# Side-chain edits in a minibinder against a Breoghania receiver domain

The surface covered by the binder was a mostly helical patch, bordered by loops, on a response regulator receiver domain-containing protein from Breoghania. It combined nonpolar side chains with a pair of histidines and two acidic residues.

Target sequence: MLPKSREAMYQNRVMVVDDDEDDIYLMKKALARLQESARVNLDLTFVLSGSDALGEIDRGLQDNTLPDKIFLDLNMPGVNGLDVLHHCMVQEILDKVDVVVITTASDPDTRRAALASGARSVCVKPNSLQEMSELISRLLDVN

Starting binder sequence: SKEELKEEVKILDPILDILVDILKEMKKLHKEGKGVSKEEVEAMRNIFKAFYERKIKILEELEAL

This is the structural model for those sequences.
């Protein structure tokens, strides 16, 4: 793990929450590519449901292993992405955990609800490896 | 019933949206020293938490059915 300068925060734990296995696979490939090209080691957790994300967040809080950043899809059955954001609000962790929504829906109402619920930003989900790699490089502030 | 639980979620969702907006505004006013006490922010947080926990409990019950 390579720390940045003392003026920058070091981020090394990333959780990805998405119920779509194809999207998870794309994210895995993009993150692997980024780790190689930027020469960083990330601690990656991939979660396939909102319900499991609640459990992982609670475990991380109890064990002091909260992610630095969560990439969150909104459209999940049952416990959805807004529910996950609300959980983060209830657990009072949004000052420690950056939640970035990556979702196919980017209409103004959806964007506003996610931001109001504590998301740092809302991004349109890419559907190609190149676009996903460019997005995560920007979101993780690596080149 | 399953239908009654689903209907309750439909009611809870807009309530949670409104409570989020209220809580954010109260926290902002408290930070700016504009007449909202720490105790009032905490009271609103507890209200929000109660409604959120009810929704999650319903979703868990629906999944178990």
């Amino acid at each position: 793990m390579l720390p940045k300068s003392r003026e920058a925060m070091y981020q090394n734990r990333v959780m990805v929450v998405d119920d779509d296995e194809d999207d998870i696979y794309l994210m895995k490939k993009a993150l692997a590519r980024l780790q190689e090209s930027a020469r960083v080691n990330l601690d990656l957790t991939f979660v396939l449901s909102g319900s499991d994300a609640l459990g992982e967040i609670d475990r991380g809080l109890q064990d002091n292993t909260l992610p630095d950043k969560i990439f969150l899809d909104l459209n999940m059955p049952g416990v959805n992405g807004l529910d996950v954001l609300h959980h983060c609000m209830v657990q009072e962790i949004l000052d420690k955990v950056d939640v970035v929504v990556i979702t196919t829906a980017s209409d103004p109402d959806t964007r506003r609800a996610a931001l109001a619920s504590g998301a740092r930003s809302v991004c349109v989900k890419p559907n190609s490896l190149q676009e996903m790699s460019e997005l995560i490089s920007r979101l993780l502030d690596v080149n | 019933s399953k239908e009654e639980l689903k209907e309750e979620v439909k009611i809870l969702d807009p309530i949670l949206d409104i409570l989020v907006d209220i809580l954010k505004e109260m926290k902002k006013l408290h930070k700016e020293g504009k007449g909202v006490s720490k105790e009032e922010v905490e009271a609103m947080r507890n209200i929000f938490k109660a409604f959120y926990e009810r929704k999650i409990k319903i979703l868990e019950e629906l999944e178990a059915l």

The 65-residue minibinder met this patch with two helices. From helix 1, V20 lay against target M89 and A116, and K24 against A116. From helix 2, F48, K49 and Y52 together covered target H86, H87, M89 and V90, while I56 and L59 reached target L54, G78 and V79. Salt bridges joined binder R45 to target E92 and binder K55 to target D83.

All structures and effects on binding described here came from computation, and none from experiment. Each design was made from, and compared with, the best one so far, called the template.

## L23Y + F48L

The design carrying L23Y + F48L underperformed the starting template in silico by a wide margin. On helix 1, Y23 rested on target M89, which leucine had only grazed. On helix 2, L48 kept target V90 but lost the phenylalanine's contacts with H86 and M89. Among other shifts, binder K24 gained a hydrogen bond to the backbone of target A116, and binder Y52 lost its bond to target H87. Disturbance around the histidines may have been costly, but neither edit could be blamed individually.

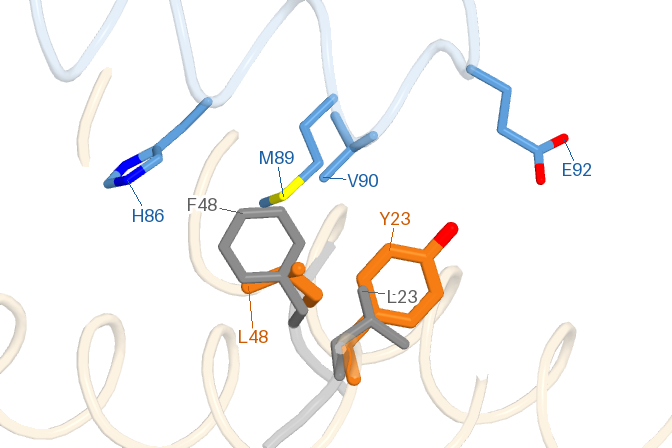
L23Y + F48L beside target H86, M89, V90 and E92, with old side chains in gray, new ones in orange and target residues in blue. Each close-up shows one of several predicted models, with close polar atoms joined by dashes; the discussion ignores those that don't recur across predictions.

## L59Y

L59Y, late in helix 2, underperformed in silico. Tyrosine lay on the same target loop residues as leucine, G78 and V79, and binder Y52 added a contact with target D83. The larger ring found no new partner, although the contacts did not explain why it fared worse.

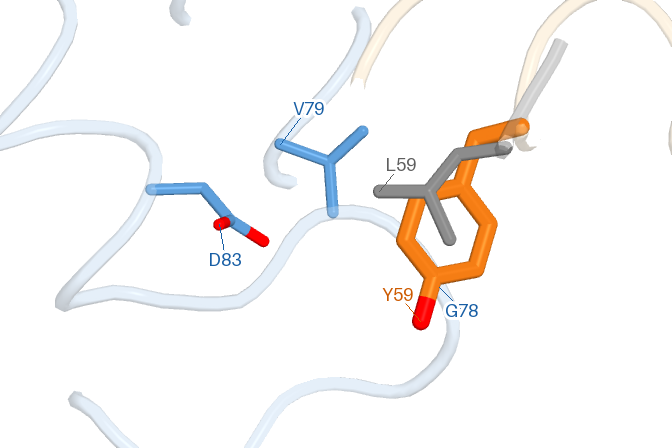
L59Y near target G78, V79 and D83.

## V20I

With V20I in helix 1, the design greatly underperformed in silico. Isoleucine retained target M89 but exchanged A116 for S117. Elsewhere, binder L23 settled against target M89, and binder Y52 and I56 against target D83. One extra methylene group may have shifted how the helices sat, and the added contacts brought no predicted benefit overall.

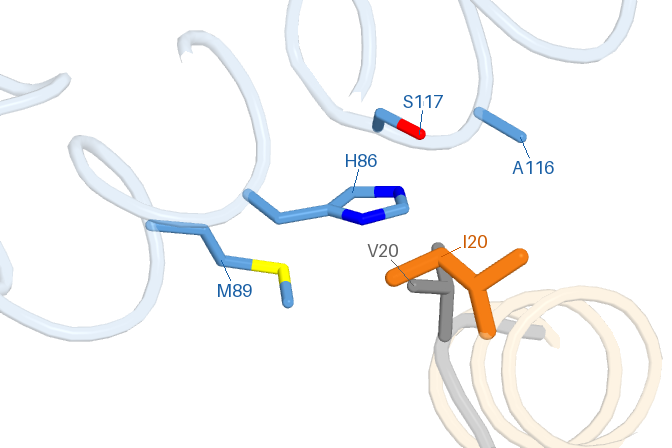
V20I with target H86, M89, A116 and S117.

## Y52K

Y52K underperformed the template severely in silico. The tyrosine on helix 2 had covered target H86, H87 and V90 and formed a hydrogen bond to H87, whereas the lysine variant could not be placed reliably on the target. A flexible, positively charged chain was probably a poor substitute for a polar ring against the histidine pair.

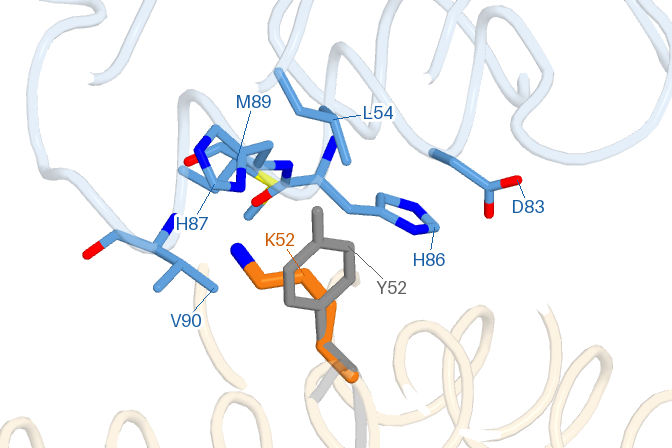
Y52K overlaid on the template's pose, near target D83, H86, H87 and V90.

## K24R + L59R

The paired edits K24R + L59R strongly underperformed in silico. In the template, binder K24 had touched target A116 and binder L59 had rested on target G78 and V79, but no dependable binding arrangement emerged with the arginines. K24R conserved a charge, while L59R introduced one at a nonpolar contact. The latter was the more drastic chemical change, though its effect was not isolated.

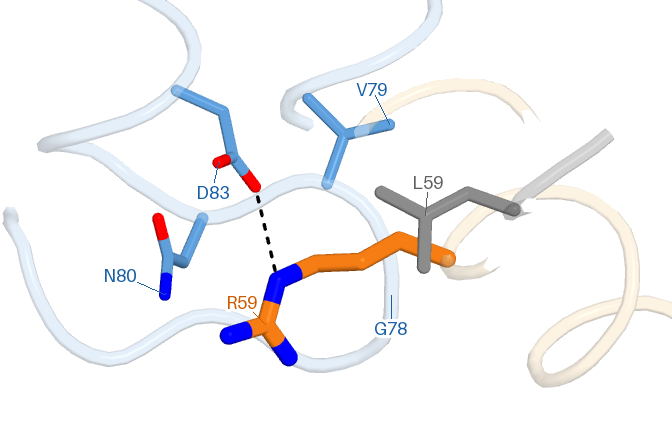
L59R beside target G78, V79, N80 and D83.

## L16F + F48E

L16F + F48E produced a design that underperformed heavily in silico. Binder L16 had only brushed target H86, while F48 had covered target H86, M89 and V90. The variant's position on the target was uncertain. Burying a carboxylate against methionine and valine is generally costly and offered a plausible cause, although the added bulk on helix 1 could also have contributed.

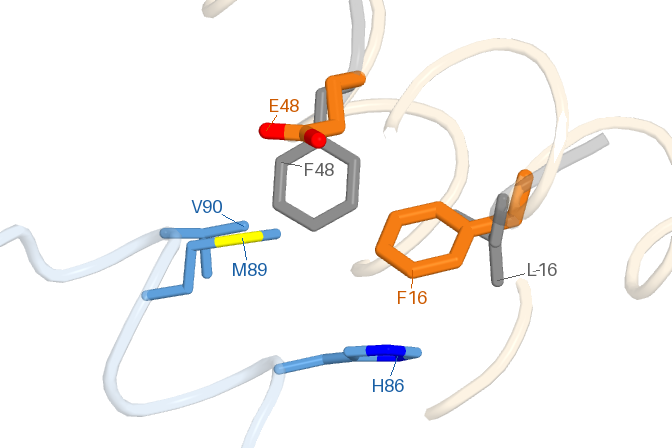
L16F + F48E with target H86, M89 and V90.

## K24Y + Y52L

In silico, K24Y + Y52L underperformed the template. Y24 stayed against target A116, and L52 kept target H86 and V90 but lost both the packing and the hydrogen bond with H87. Binder V20 also left target A116, while binder E63 gained a hydrogen bond to target S51. Because a leucine side chain cannot form hydrogen bonds, the loss at H87 was a reasonable suspect, with K24Y not excluded.

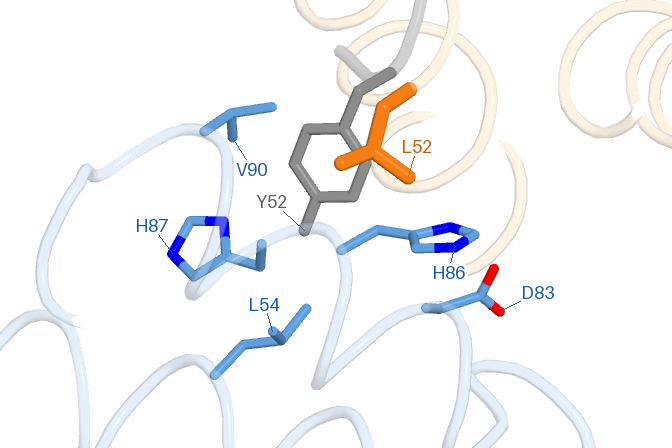
Y52L among target L54, D83, H86, H87 and V90.

## K55M + L59I

Combining K55M + L59I on helix 2 gave a design that underperformed sharply in silico. No trustworthy complex was predicted, so only the old contacts could be read. Methionine removed the charge that had paired binder K55 with target D83, and isoleucine moved the branch point of the side chain facing target G78 and V79. Either the missing salt bridge or the altered shape could have been responsible.

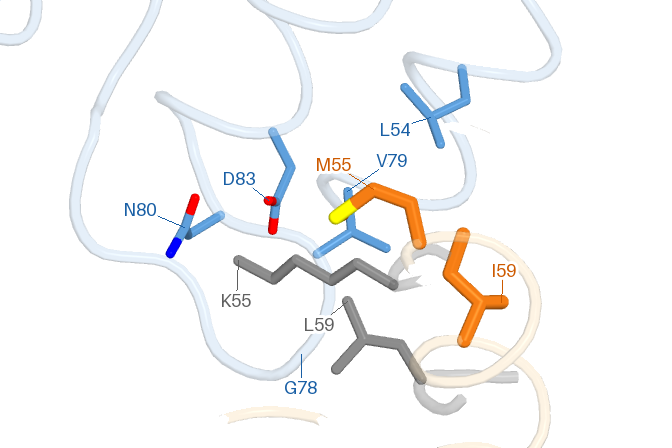
K55M + L59I overlaid on the template's pose, near target G78, V79, N80 and D83.

## F48Y + Y52R

The F48Y + Y52R design underperformed by a large margin in silico, and its binding mode was unresolved. The two original rings had jointly covered target H86, H87, M89 and V90. The edits brought a hydroxyl to a largely nonpolar contact and a positive charge to the histidines. The resemblance to Y52K suggested that long cations did not suit binder position 52, leaving the effect of F48Y unknown.

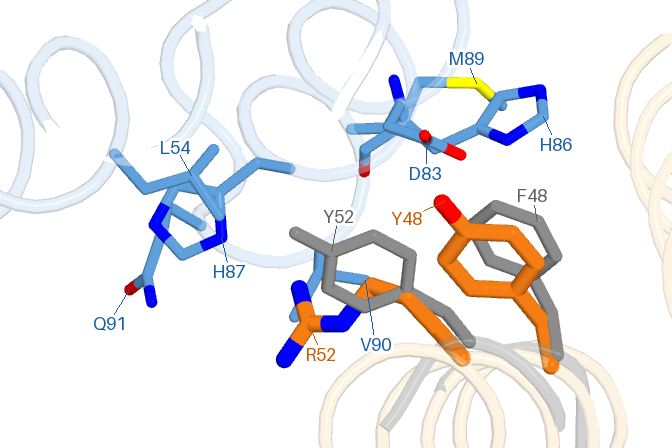
F48Y + Y52R superimposed on the template's pose, with target H86, H87, M89 and V90.

## D21W + K55H

D21W + K55H greatly underperformed in silico. Binder D21 had made only glancing contact with target A116, and K55 had formed the salt bridge to target D83; the variant had no reliable placement. Histidine is shorter than lysine and mostly uncharged at neutral pH, so it would be expected to pair less well with aspartate. The bulky tryptophan on helix 1 remained another possible cause.

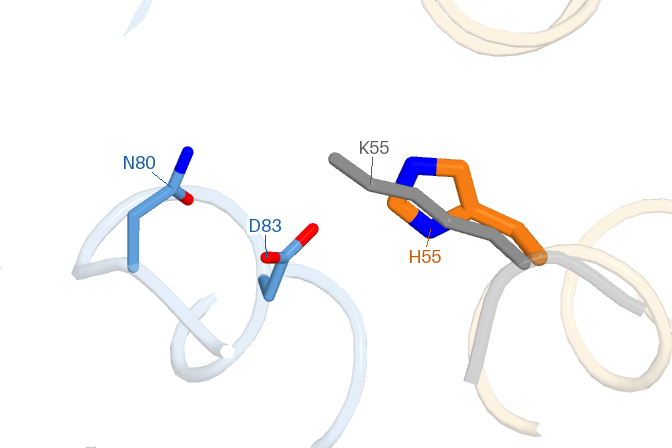
K55H overlaid on the template's pose, beside target N80 and D83.

## R45Y

The single edit R45Y caused the design to underperform severely in silico. Arginine had reached from helix 2 to lie along the target loop residue E92 and form a salt bridge with it. With tyrosine there, the complex could not be modelled with confidence, suggesting that this acidic edge favored a flexible cation over a neutral ring.

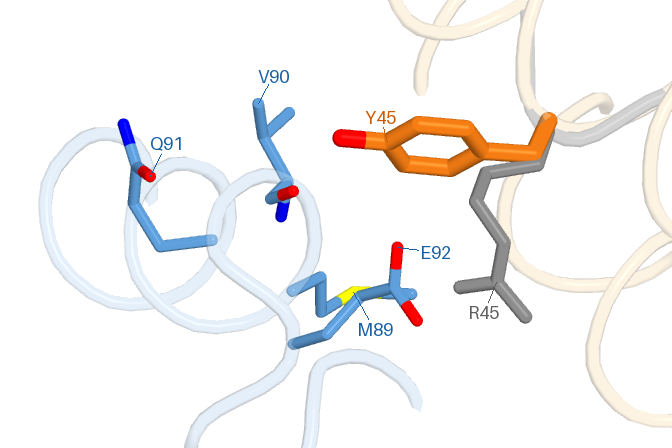
R45Y superimposed on the template's pose, near target M89, V90, Q91 and E92.

## V20E + R45K

V20E + R45K underperformed the template in silico. Binder E20 traded valine's packing on target M89 and A116 for hydrogen bonds to H86 and S117, including the S117 backbone. K45 kept the positive charge but held no steady contact, so the bridge to target E92 disappeared. Binder K24 also left target A116, while binder Y52 and E63 gained hydrogen bonds to the target's D83 backbone and S51, respectively. The new polar bonds apparently did not repay the lost packing and ion pair.

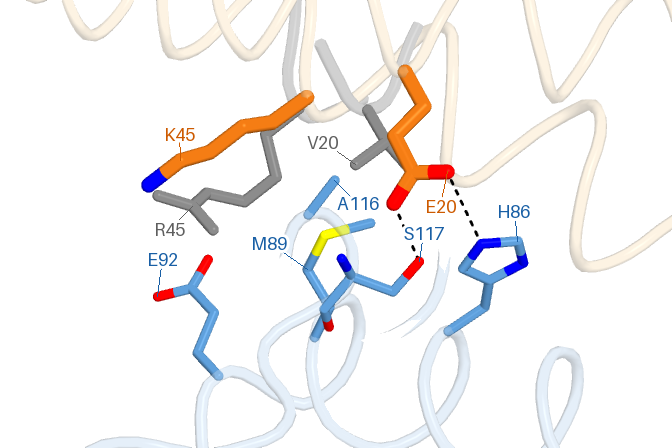
V20E + R45K with target H86, M89, E92, A116 and S117.

## Y52H + E53Y

The design carrying Y52H + E53Y outperformed the template in silico and replaced it. H52 preserved the tyrosine's contacts with target H86, H87 and V90, including the hydrogen bond to H87. Next to it on helix 2, E53 had lacked a steady partner, whereas Y53 lay against target H87 and hydrogen-bonded to Q91. Binder K24 gained a bond to the backbone of target A116 and binder I56 reached target V79, although binder V20 lost its A116 contact. Engaging H87 with two polar rings plausibly helped, but the edits were not tested separately.

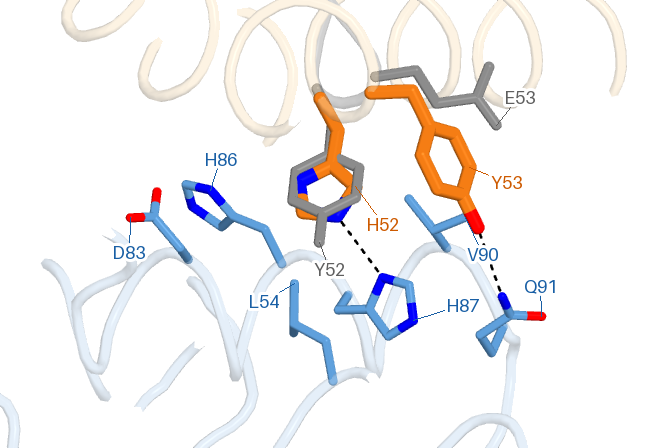
Y52H + E53Y near target H86, H87, V90 and Q91.

## E7A

E7A performed about as well in silico as the template, which now contained H52 and Y53. Neither glutamate nor alanine at this helix 1 position made lasting contact with the target, consistent with a site outside the interface. The edit was not kept.

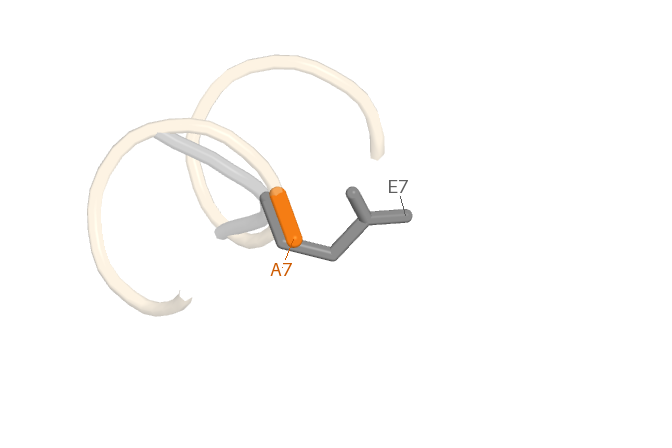
E7A on the binder, with no target residue near enough to be drawn.

## Y53N + I56W

With Y53N + I56W, the design strongly underperformed in silico. Binder Y53 had engaged target H87 and Q91, and I56 had fitted against target L54 and V79, but the variant yielded no credible bound structure. Asparagine may have been too short to replace the tyrosine, or tryptophan too large for the space that isoleucine occupied.

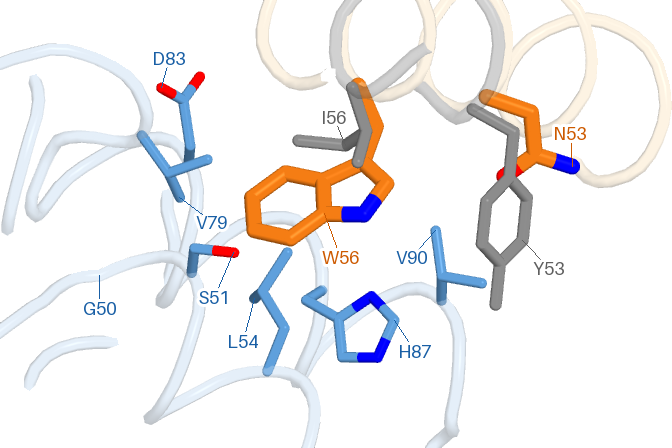
Y53N + I56W overlaid on the template's pose, with target L54, V79, D83 and H87.

## F48L

F48L alone outperformed the template in silico and was carried forward. Leucine kept target V90 while giving up H86 and M89. Binder L23 now packed against target M89, and binder H52 lost contact with target V90. The smaller side chain may have let the helices settle more comfortably, though the contacts gave no clear explanation. The same edit had been part of a large loss when paired with L23Y in the starting binder, so that result had been a poor guide to its value beside H52 and Y53.

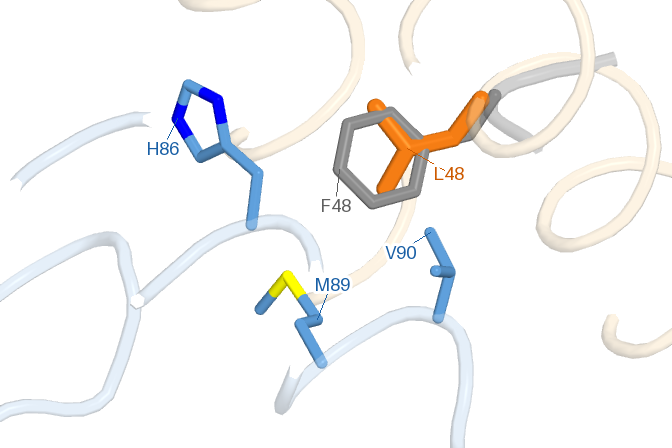
F48L beside target H86, M89 and V90.

## E60N

E60N left performance in silico essentially unchanged. The glutamate, late in helix 2, had no stable target partner, and asparagine only skimmed target S51. So marginal a contact seemed to offer little, and the template retained E60.

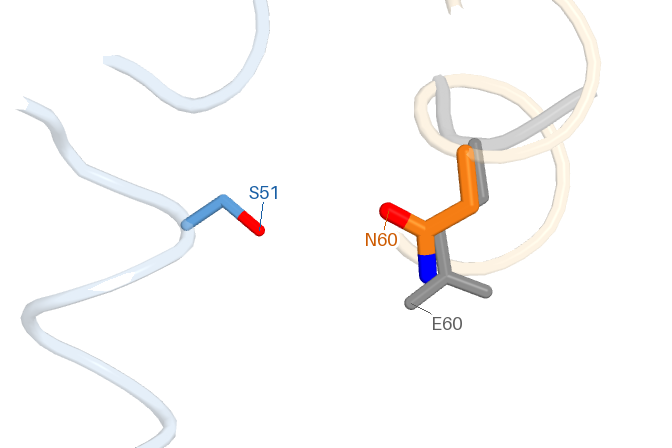
E60N near target S51.

## D21N + R45K

D21N + R45K roughly matched the template in silico and was not adopted. Binder N21 remained peripheral, grazing target R112 as well as A116. In this template, R45 had bridged to target E92, packed on V90 and hydrogen-bonded to the V90 backbone. K45 lost the V90 interactions but kept those with E92, unlike in V20E + R45K. Lysine therefore appeared adequate where the salt bridge survived.

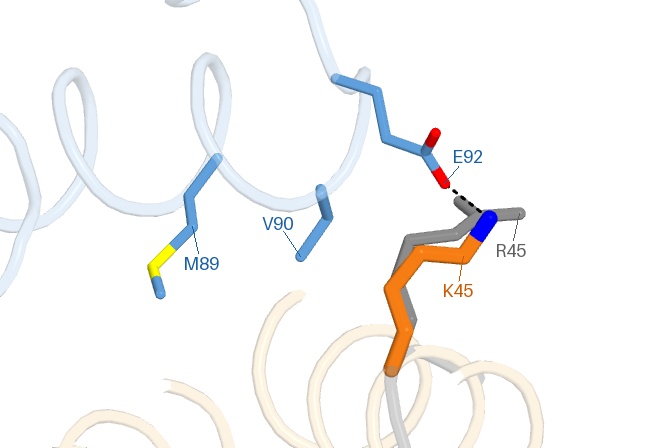
R45K with target M89, V90 and E92.

## L23Y + K24N

In silico, L23Y + K24N outperformed the template, and both helix 1 edits were retained. Y23 lay on target M89, as leucine had. N24 kept the hydrogen bond to the backbone of target A116 but shed lysine's packing on M89 and A116. An aromatic ring can pair well with methionine, and a shorter side chain loses less freedom on forming a hydrogen bond, so either edit could have helped. Y23 and L48, unfavorable together in the starting binder, now coexisted with different residues at positions 24, 52 and 53.

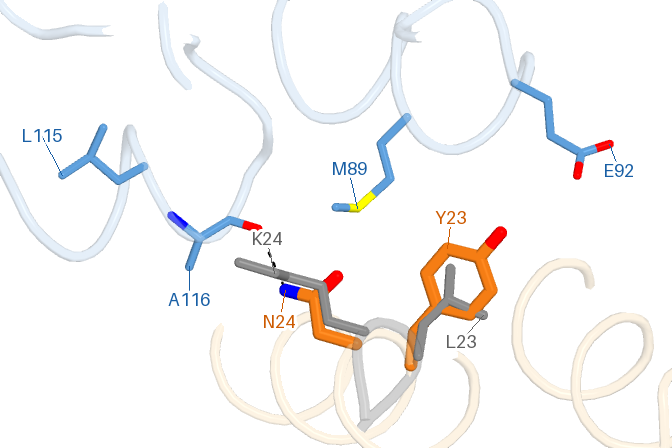
L23Y + K24N near target M89, E92, L115 and A116.

## The final design and the target's preferences

The best design combined L23Y + K24N + F48L + Y52H + E53Y. It far outperformed the starting binder in silico, and its interface was predicted with confidence.

Final binder sequence: SKEELKEEVKILDPILDILVDIYNEMKKLHKEGKGVSKEEVEAMRNILKAFHYRKIKILEELEAL

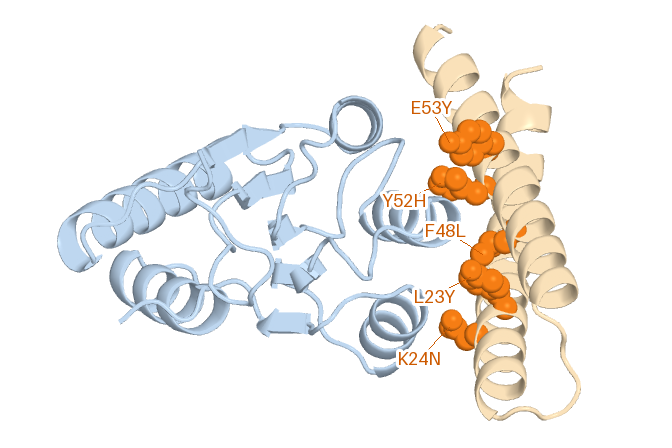
The final complex, with the target in pale blue, the binder in pale orange and side chains that differ from the start as orange spheres.

The predictions favored an interface carried mainly by binder helix 2. At its center, they preferred rings capable of hydrogen bonding, H52 and Y53, against target H86, H87 and Q91. Beside these, a moderately sized nonpolar residue, L48, met target M89 and V90 in the final model, with binder K49 also resting on V90. Positive side chains at binder positions 45 and 55 flanked this center and paired with target E92 and D83. Further along, the aliphatic binder residues I56 and L59 covered target L54, G78 and V79. On helix 1, the favored combination was a small nonpolar V20, an aromatic Y23 on target M89, and a short N24 hydrogen-bonded to the backbone of target A116.

The predictions disfavored long cations at binder position 52, tyrosine at 45 or 59, and even the small enlargement to isoleucine at 20. Designs that put a charge at 20, 48 or 59, removed the charge at 55, or combined a shorter residue at 53 with tryptophan at 56 also underperformed, although that evidence came from paired edits. Additional contacts alone did not ensure better predicted binding, and the preferences at positions 23 and 48 appeared to depend on the surrounding binder residues.